Shaping a minibinder against a DUF669 domain-containing protein

The binder covers a patch of beta strands, with a short helix and loops alongside, on a DUF669 domain-containing protein from Limosilactobacillus vaginalis. All structures and outcomes here come from computation, not from experiment.

Target sequence: MRAENKIKKKEQTILKNSMTQAAHFGAVIIGQGPEGDHLKVTVRYDNNSGLPIRNVYLILLPEDKSLESNERVSDDKIWHMNSVNTDSNNLIYNVKGVTSQNMRFHYYVALIFTDPFGKHWKNDNKGLKEYKTEEYINNLDNLGIERNKEYTGGTPIN

Starting minibinder, 70 residues: QYYPNFYEDDDGEFVLSLSDVYGRPVVTVYESELTPADYAADADEEGLSEIYRMYKRLLRRAQRRLARLQ

In silico complex, binder last:
């Protein structure tokens, strides 16, 4: 009884801390416009969780698409960061090969990341959700995201 | 530092906002606000698409309006 209650309390504390930190990481598009033959998108991301977030993917999606769409995402719409500290950074995406002939596109930034407790999260137009372990790997595969690949779709603004 | 947000609204009118680092618009200019002088300013520029010309016209006007507010 007493040892079992200690284990349950510890598990609840870990879950609560994990949910709190995941809820304080977000990204928003602050600008878009033409640059040459392609669309330039400026993204701001913020980690207000108090601890580093790891293995972060910023993924540019049309507003009607979610991470569950099972459509491959073009490499130039993905940016990967090994770690995001608590500082804010602006990010410029250049969406190469996309003609900016129609500025009615409504994009947003979907997020896939790992919290400090090793839990995997997604945040898209369906909200923030924790992955199950096999679900995480399968979703990356379905999106065409290779974990050892360098994704440099964005340029940091400093 | 301000970021241009250029888009075509549901009526097909081009719009440009200058936003702060949090994405909040500070100035917004509509295509319908452009004057003949705005169009004349780039009449002899070559090699630019009409969308890019519209972007430049709205951006220039938005930047002037922003300068007056500061």
């Amino acid at each position: 009884m007493r040892a079992e209650n200690k284990i349950k309390k510890k598990e609840q504390t870990i879950l609560k801390n994990s949910m709190t930190q995941a809820a304080h990481f977000g990204a928003v598009i602050i600008g878009q416009g033409p640059e040459g033959d392609h669309l330039k998108v400026t993204v701001r991301y913020d980690n207000n969780s108090g601890l580093p977030i790891r293995n972060v993917y910023l993924i540019l999606l049309p507003e009607d698409k979610s991470l569950e769409s099972n459509e491959r995402v073009s490499d130039d719409k993905i940016w990967h960061m090994n770690s995001v500290n608590t500082d804010s950074n602006n990010l410029i995406y250049n969406v190469k090969g996309v003609t900016s002939q129609n500025m009615r596109f409504h994009y947003y930034v979907a997020l896939i990341f790992t919290d400090p407790f090793g839990k995997h999260w997604k945040n898209d137009n369906k909200g923030l959700k924790e992955y199950k372990t096999e679900e995480y790997i399968n979703n990356l595969d379905n999106l065409g995201i290779e974990r050892n690949k360098e994704y440099t779709g964005g340029t940091p603004i400093n | 530092q301000y970021y241009p947000n250029f888009y075509e609204d549901d009526d097909g009118e081009f719009v440009l906002s200058l936003s702060d680092v949090y994405g909040r618009p500070v100035v917004t200019v509509y295509e319908s606000e452009l004057t003949p002088a705005d169009y004349a300013a780039d009449a002899d520029e070559e090699g630019l698409s009409e969308i890019y010309r519209m972007y430049k016209r709205l951006l220039r006007r938005a930047q002037r309006r922003l300068a007056r507010l500061q």

The binder's first strand pairs with the target, the backbones of P4 and F6 hydrogen bonding to target Q32. Binder Y3 rests on target I30 and T42, a binder loop carrying V21 and Y22 meets target R44, and the binder's second helix contributes I51, Y52 and Y55. Each mutant is made from the best design so far, called the working design, and compared with it.

The Y55E mutant is predicted to bind more weakly than the working design. The ring of Y55, in the second helix, lies against target P34, whereas the glutamate mutant cannot be placed reliably on the target. Aromatic rings suit the nonpolar face of proline, and a carboxylate is probably a poor replacement. Y55 stays.

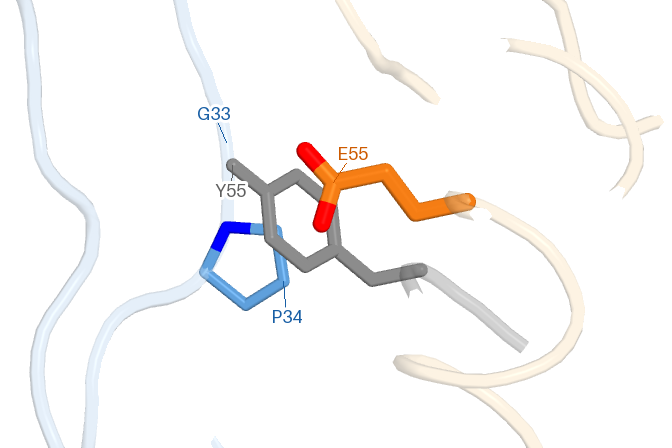
Binder Y55E, with the old side chain in gray, the new one in orange, and target G33 and P34 in blue. Here and below, any dashes link polar atoms that lie close in one sampled model; the discussion ignores those that don't recur across predictions.

Set V21F/Y52K against the working design, and the two are predicted to bind about equally. In the loop, the backbone hydrogen bond from V21 to target R44 gives way to phenylalanine packing against target R44 and N90. In the helix, K52 keeps the tyrosine's contact with target P34 and adds a hydrogen bond to the backbone of target G36. The new contacts bring no clear net gain, and neither substitution is kept.

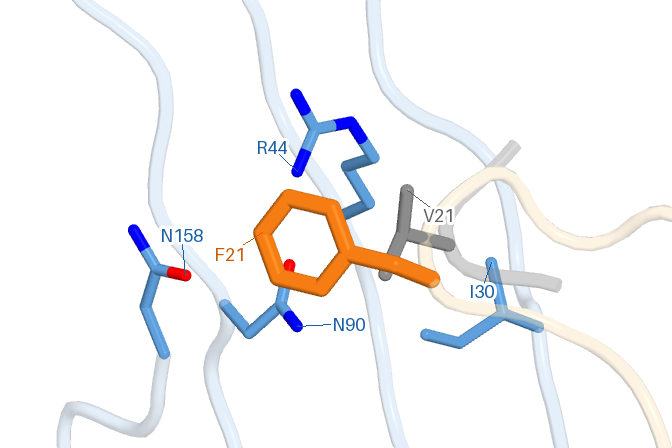
Binder V21F beside target I30, R44, N90 and N158.

For S19L/D20E/I51T, predicted binding deteriorates sharply. S19, in the second strand, and D20, in the following loop, only graze target I30, while I51 leans on target Q101. The mutant has no dependable binding geometry, so its contacts cannot tell us which substitution does the harm.

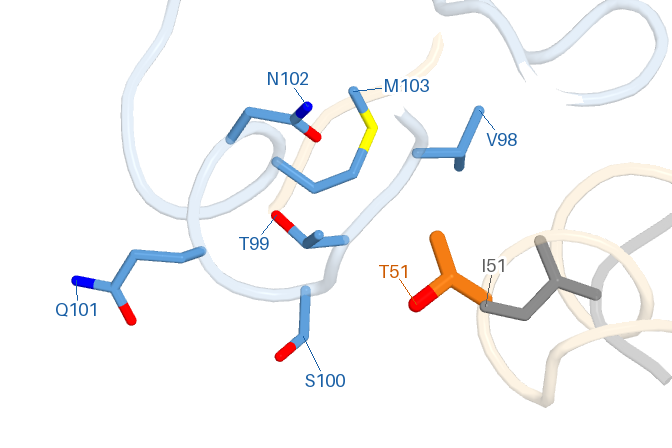
Binder I51T and the target stretch from V98 to M103.

Looking at E8M/V21F/Y22D, the computed verdict on binding is unfavorable. E8, in the first strand, makes a backbone hydrogen bond with target M103 and lies against target R104, while V21 and Y22 engage target R44. The mutant's placement is uncertain. Removing an acid beside one arginine or a ring beside the other could be costly, but the effects are not separated. The starting sequence remains the working design.

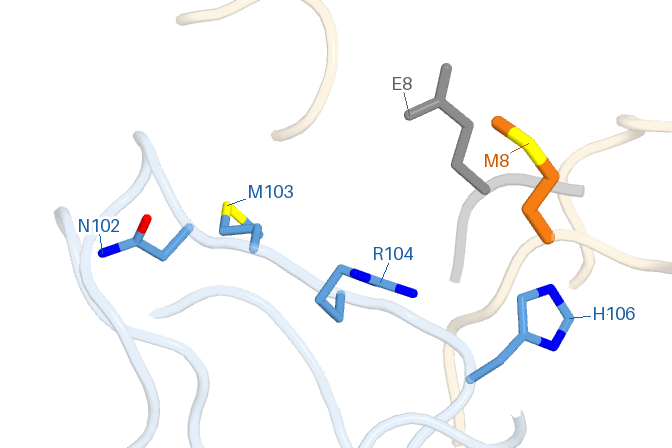
Binder E8M near target N102, M103, R104 and H106.

With F6L/S19N, predicted affinity goes up. L6 preserves the phenylalanine's backbone hydrogen bonds to target Q32 and its packing against target P34 and M103. N19 reaches farther than serine and hydrogen bonds to the backbone of target I30, and binder N5 gains a bond to the backbone of target Q32. Better bonding along the target strand is a plausible cause, though neither substitution is tested alone. This mutant becomes the working design.

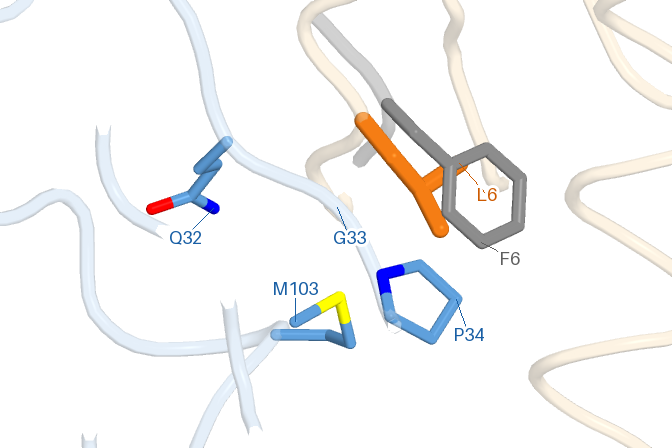
Binder F6L among target Q32, G33, P34 and M103.

Introduce P4Q and what you get is a large decline in predicted binding. Glutamine retains the proline's backbone hydrogen bond to target Q32, although binder I51 loses contact with target V98. The local contacts do not explain so large a drop. Proline restricts its own backbone, so it may hold the first strand in a shape that suits the target.

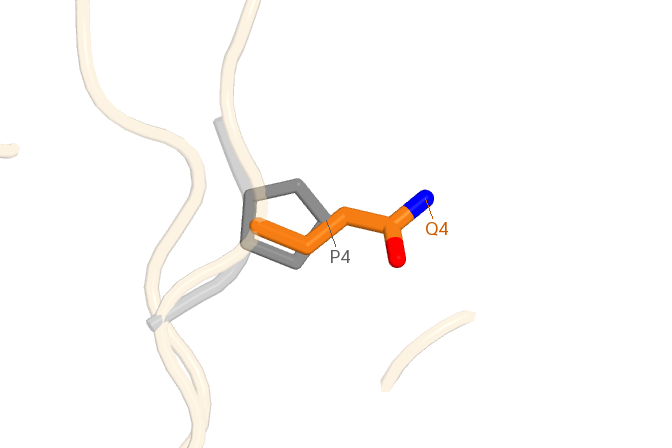
Binder P4Q, with no target residue close enough to be drawn.

The predicted affinity of P4Y/Y7Q falls below that of the working design. Y4 keeps the backbone bond to target Q32 and adds packing against target Q32 and G33. Farther along the strand, Y7 rests on target H106, whereas Q7 only skims target Q32 and M103. Either substitution could be responsible, but the result fits a cost for losing proline.

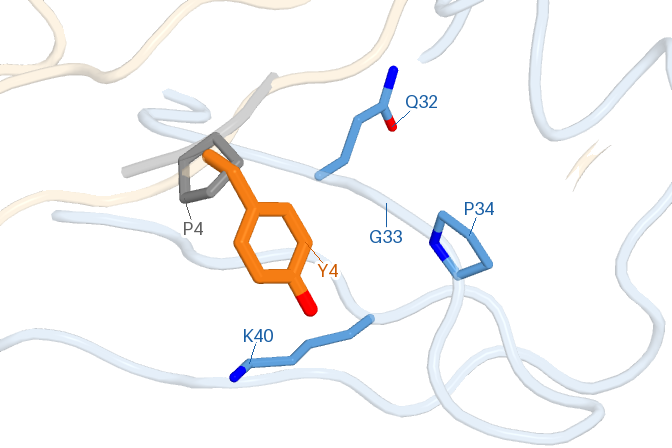
Binder P4Y beside target Q32, G33, P34 and K40.

Compare N19Q/I51A/Y55H with the working design, and the mutant is expected to bind far more weakly. Q19 still bonds to the backbone of target I30, and H55 still meets target P34. I51 lies against target V98 and T99 in the working design, while the small A51 touches target M103 instead. Reduced nonpolar bulk on the helix is a reasonable suspect, although the longer, more flexible amide at position 19 may contribute. The working design is unchanged.

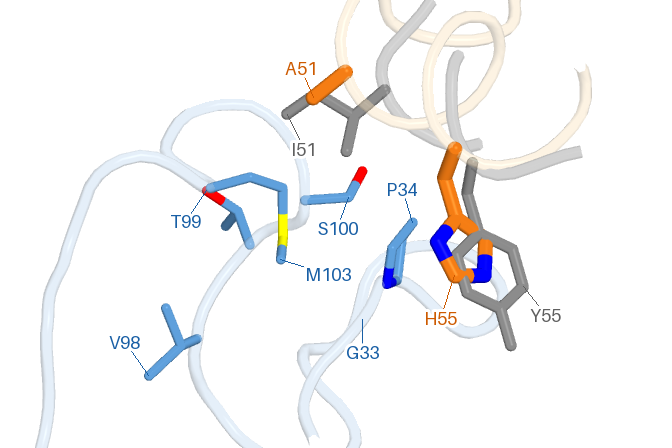
Binder I51A and Y55H, with target residues including P34, V98, T99 and M103.

For Y7L/Y22K/Y52K, modelled binding improves. L7 gives up the tyrosine's contact with target H106 and only brushes target Q32. K22 exchanges packing against target R44 for glancing contacts with target V28, I30 and R44. K52 stays against target P34, and hydrogen bonds to the backbone of target G36, a natural partner for its amino group. That bond also appears in the neutral V21F/Y52K mutant, so the contacts do not fully explain the gain. All three substitutions are carried forward.

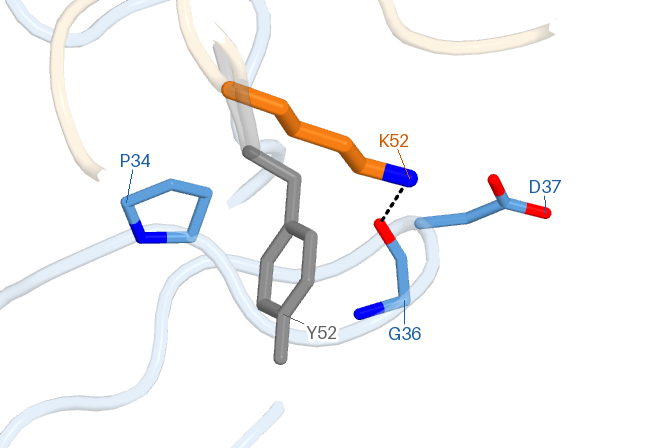
Binder Y52K near target P34, G36 and D37.

Turning to P4F, the predicted effect on binding is strongly unfavorable. Where P4 pairs its backbone with target Q32, the phenylalanine mutant yields no trustworthy arrangement of the complex. A polar and an aromatic replacement have now each done badly alone, which suggests that proline's shape matters more than polarity here.

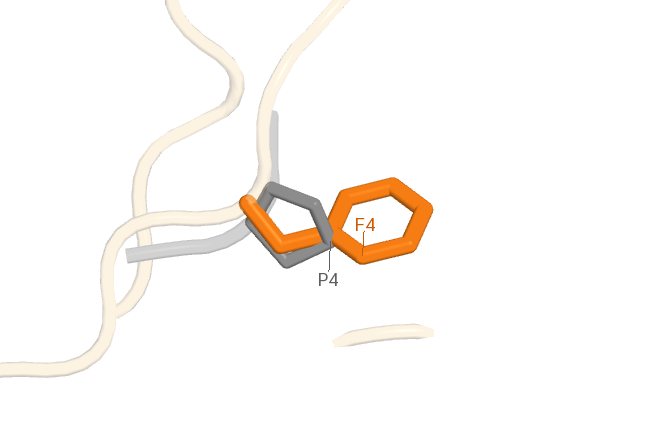
Binder P4F, with no target residue near enough to appear.

With P4Y/E8D, computed affinity goes steeply down. Y4 keeps the bond to target Q32, lies against target Q32 and G33, and adds a hydrogen bond to the backbone of target P34. D8 preserves what E8 does in the working design, including a salt bridge with target R104 and a backbone hydrogen bond to target H106. Binder Y55 loses touch with target G33. Loss of proline is again the likely cause, despite the added contacts, though the shorter acid may share the blame.

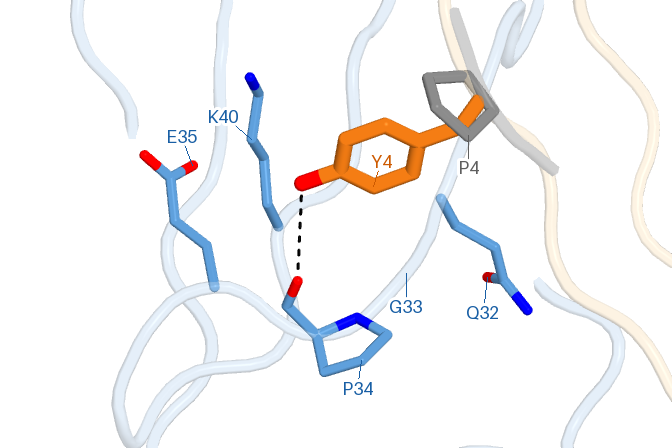
Binder P4Y alongside target Q32, G33, P34, E35 and K40.

Introduce P4A/L6I/D20L and the result is much weaker predicted binding. P4 and L6 both pair with target Q32, L6 also touches target M103, and D20 sits at the fringe of target I30. No convincing complex emerges for the mutant. This agrees with the other replacements of P4, but the effects of I6 and L20 cannot be separated from it.

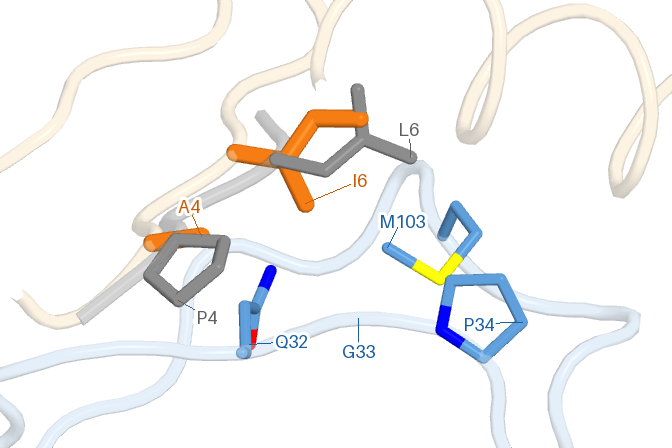
Binder L6I and P4A, laid onto the earlier design's pose, near target Q32, G33, P34 and M103.

For S17D/I51L, the affinity prediction is a decline from the working design. Position 17, in the second strand, makes no lasting target contact as either serine or aspartate, and L51 meets target M103 just as I51 now does. The contacts leave this result unexplained, and both substitutions are dropped.

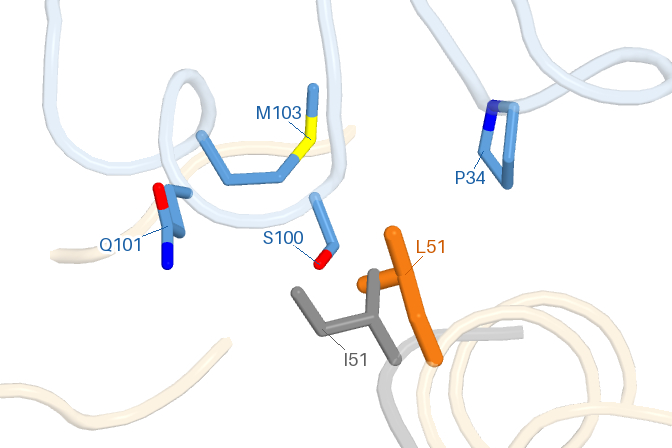
Binder I51L near target P34, S100, Q101 and M103.

Set G23R against the working design, and the mutant is predicted to bind more weakly. The loop glycine scarcely reaches target I30, while arginine lies across target V28 and I30. However, binder K22 now sits close to the like charge of target R44. Repulsion, or the loss of glycine's backbone freedom, may outweigh the extra packing. G23 stays.

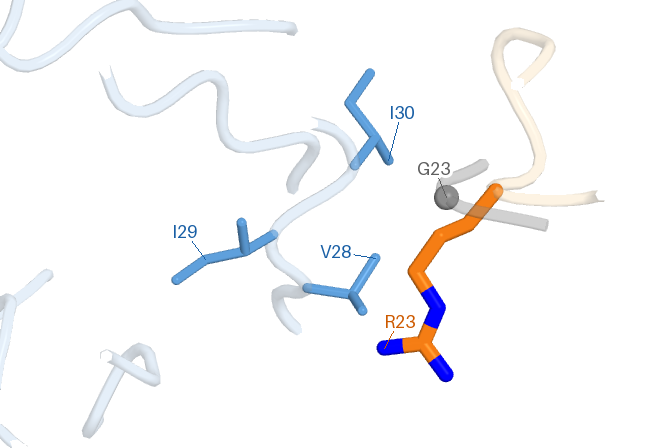
Binder G23R beside target V28, I29 and I30.

For L6T, binding is expected to improve. Threonine keeps the leucine's backbone bonds to target Q32 and its contact with target M103, and adds hydrogen bonds to the backbones of both. Elsewhere, binder Y3 bonds to target N90, binder E8 pairs its backbone with target R104, and binder F14 settles against that arginine. Binder K52 and Y55 lose their contacts with target P34 and G33, respectively. This single substitution earns the credit, probably because its hydroxyl satisfies backbone groups that leucine's side chain cannot. It joins the working design.

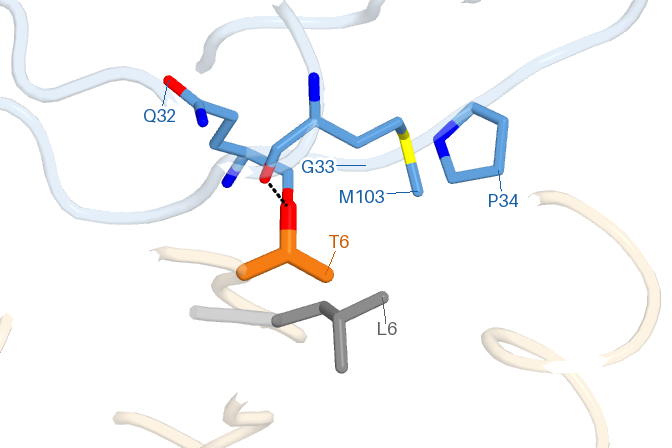
Binder L6T among target Q32, G33, P34 and M103.

Looking at Y3W/E31Q/I51M, the predicted verdict is strongly unfavorable. W3 still covers target I30 and T42 but lacks the tyrosine's hydrogen bond to target N90. Binder loop position 31 loses its faint contact with target R104, while M51 meets target T99, S100 and M103 as isoleucine does. Also lost are the bond from binder T6 to target M103, the backbone pairing of binder E8 with target R104, and the contact of binder K52 with target V98. Larger side chains may unseat the interface, but no one substitution can be blamed, and none is kept.

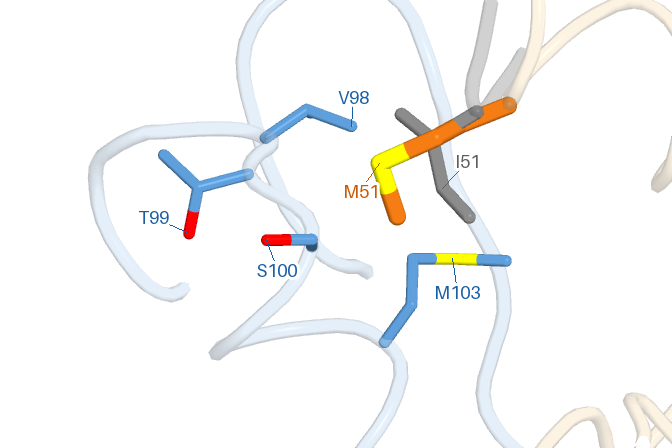
Binder I51M against target V98, T99, S100 and M103.

The best design overall carries F6T/Y7L/S19N/Y22K/Y52K relative to the start. It is predicted to bind far better than the starting design, and its interface is modelled with confidence.

Final sequence: QYYPNTLEDDDGEFVLSLNDVKGRPVVTVYESELTPADYAADADEEGLSEIKRMYKRLLRRAQRRLARLQ

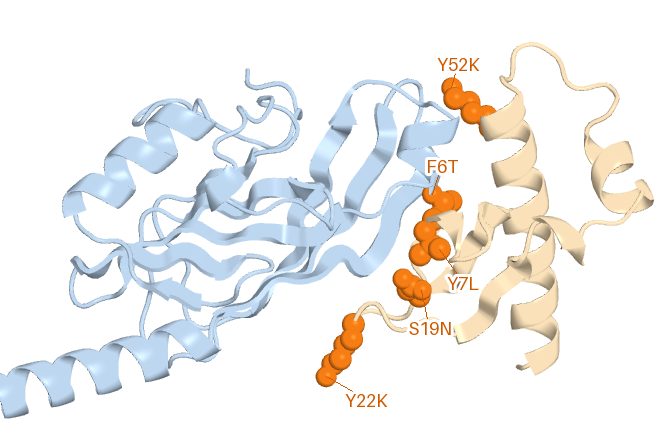
The whole final complex, with the target in pale blue, the binder in pale orange, and side chains that differ from the start as orange spheres.

The predictions favor a binder whose first strand pairs with target Q32 and whose polar side chains reach the target's backbone. The clearest preferences are proline at binder position 4 and a small hydroxyl-bearing threonine at position 6. N19 and K52 bond to the backbones of target I30 and G36, although both arrive with other substitutions and their separate worth is unknown.

Around this core, the favored design uses the ring and hydroxyl of Y3 for target I30, T42 and N90, L7 for target H106, the acid E8 for target R104, and aromatic F14 for target M103 and R104. On its helix, nonpolar I51 covers target T99, S100 and M103, and aromatic Y55 covers target P34 and M103. The predictions argue against replacing binder P4, putting glutamate at position 55, or placing arginine at position 23 in the loop near target R44. Keeping I51 also looks prudent, since every mutant that changes it fares worse, though always alongside other substitutions.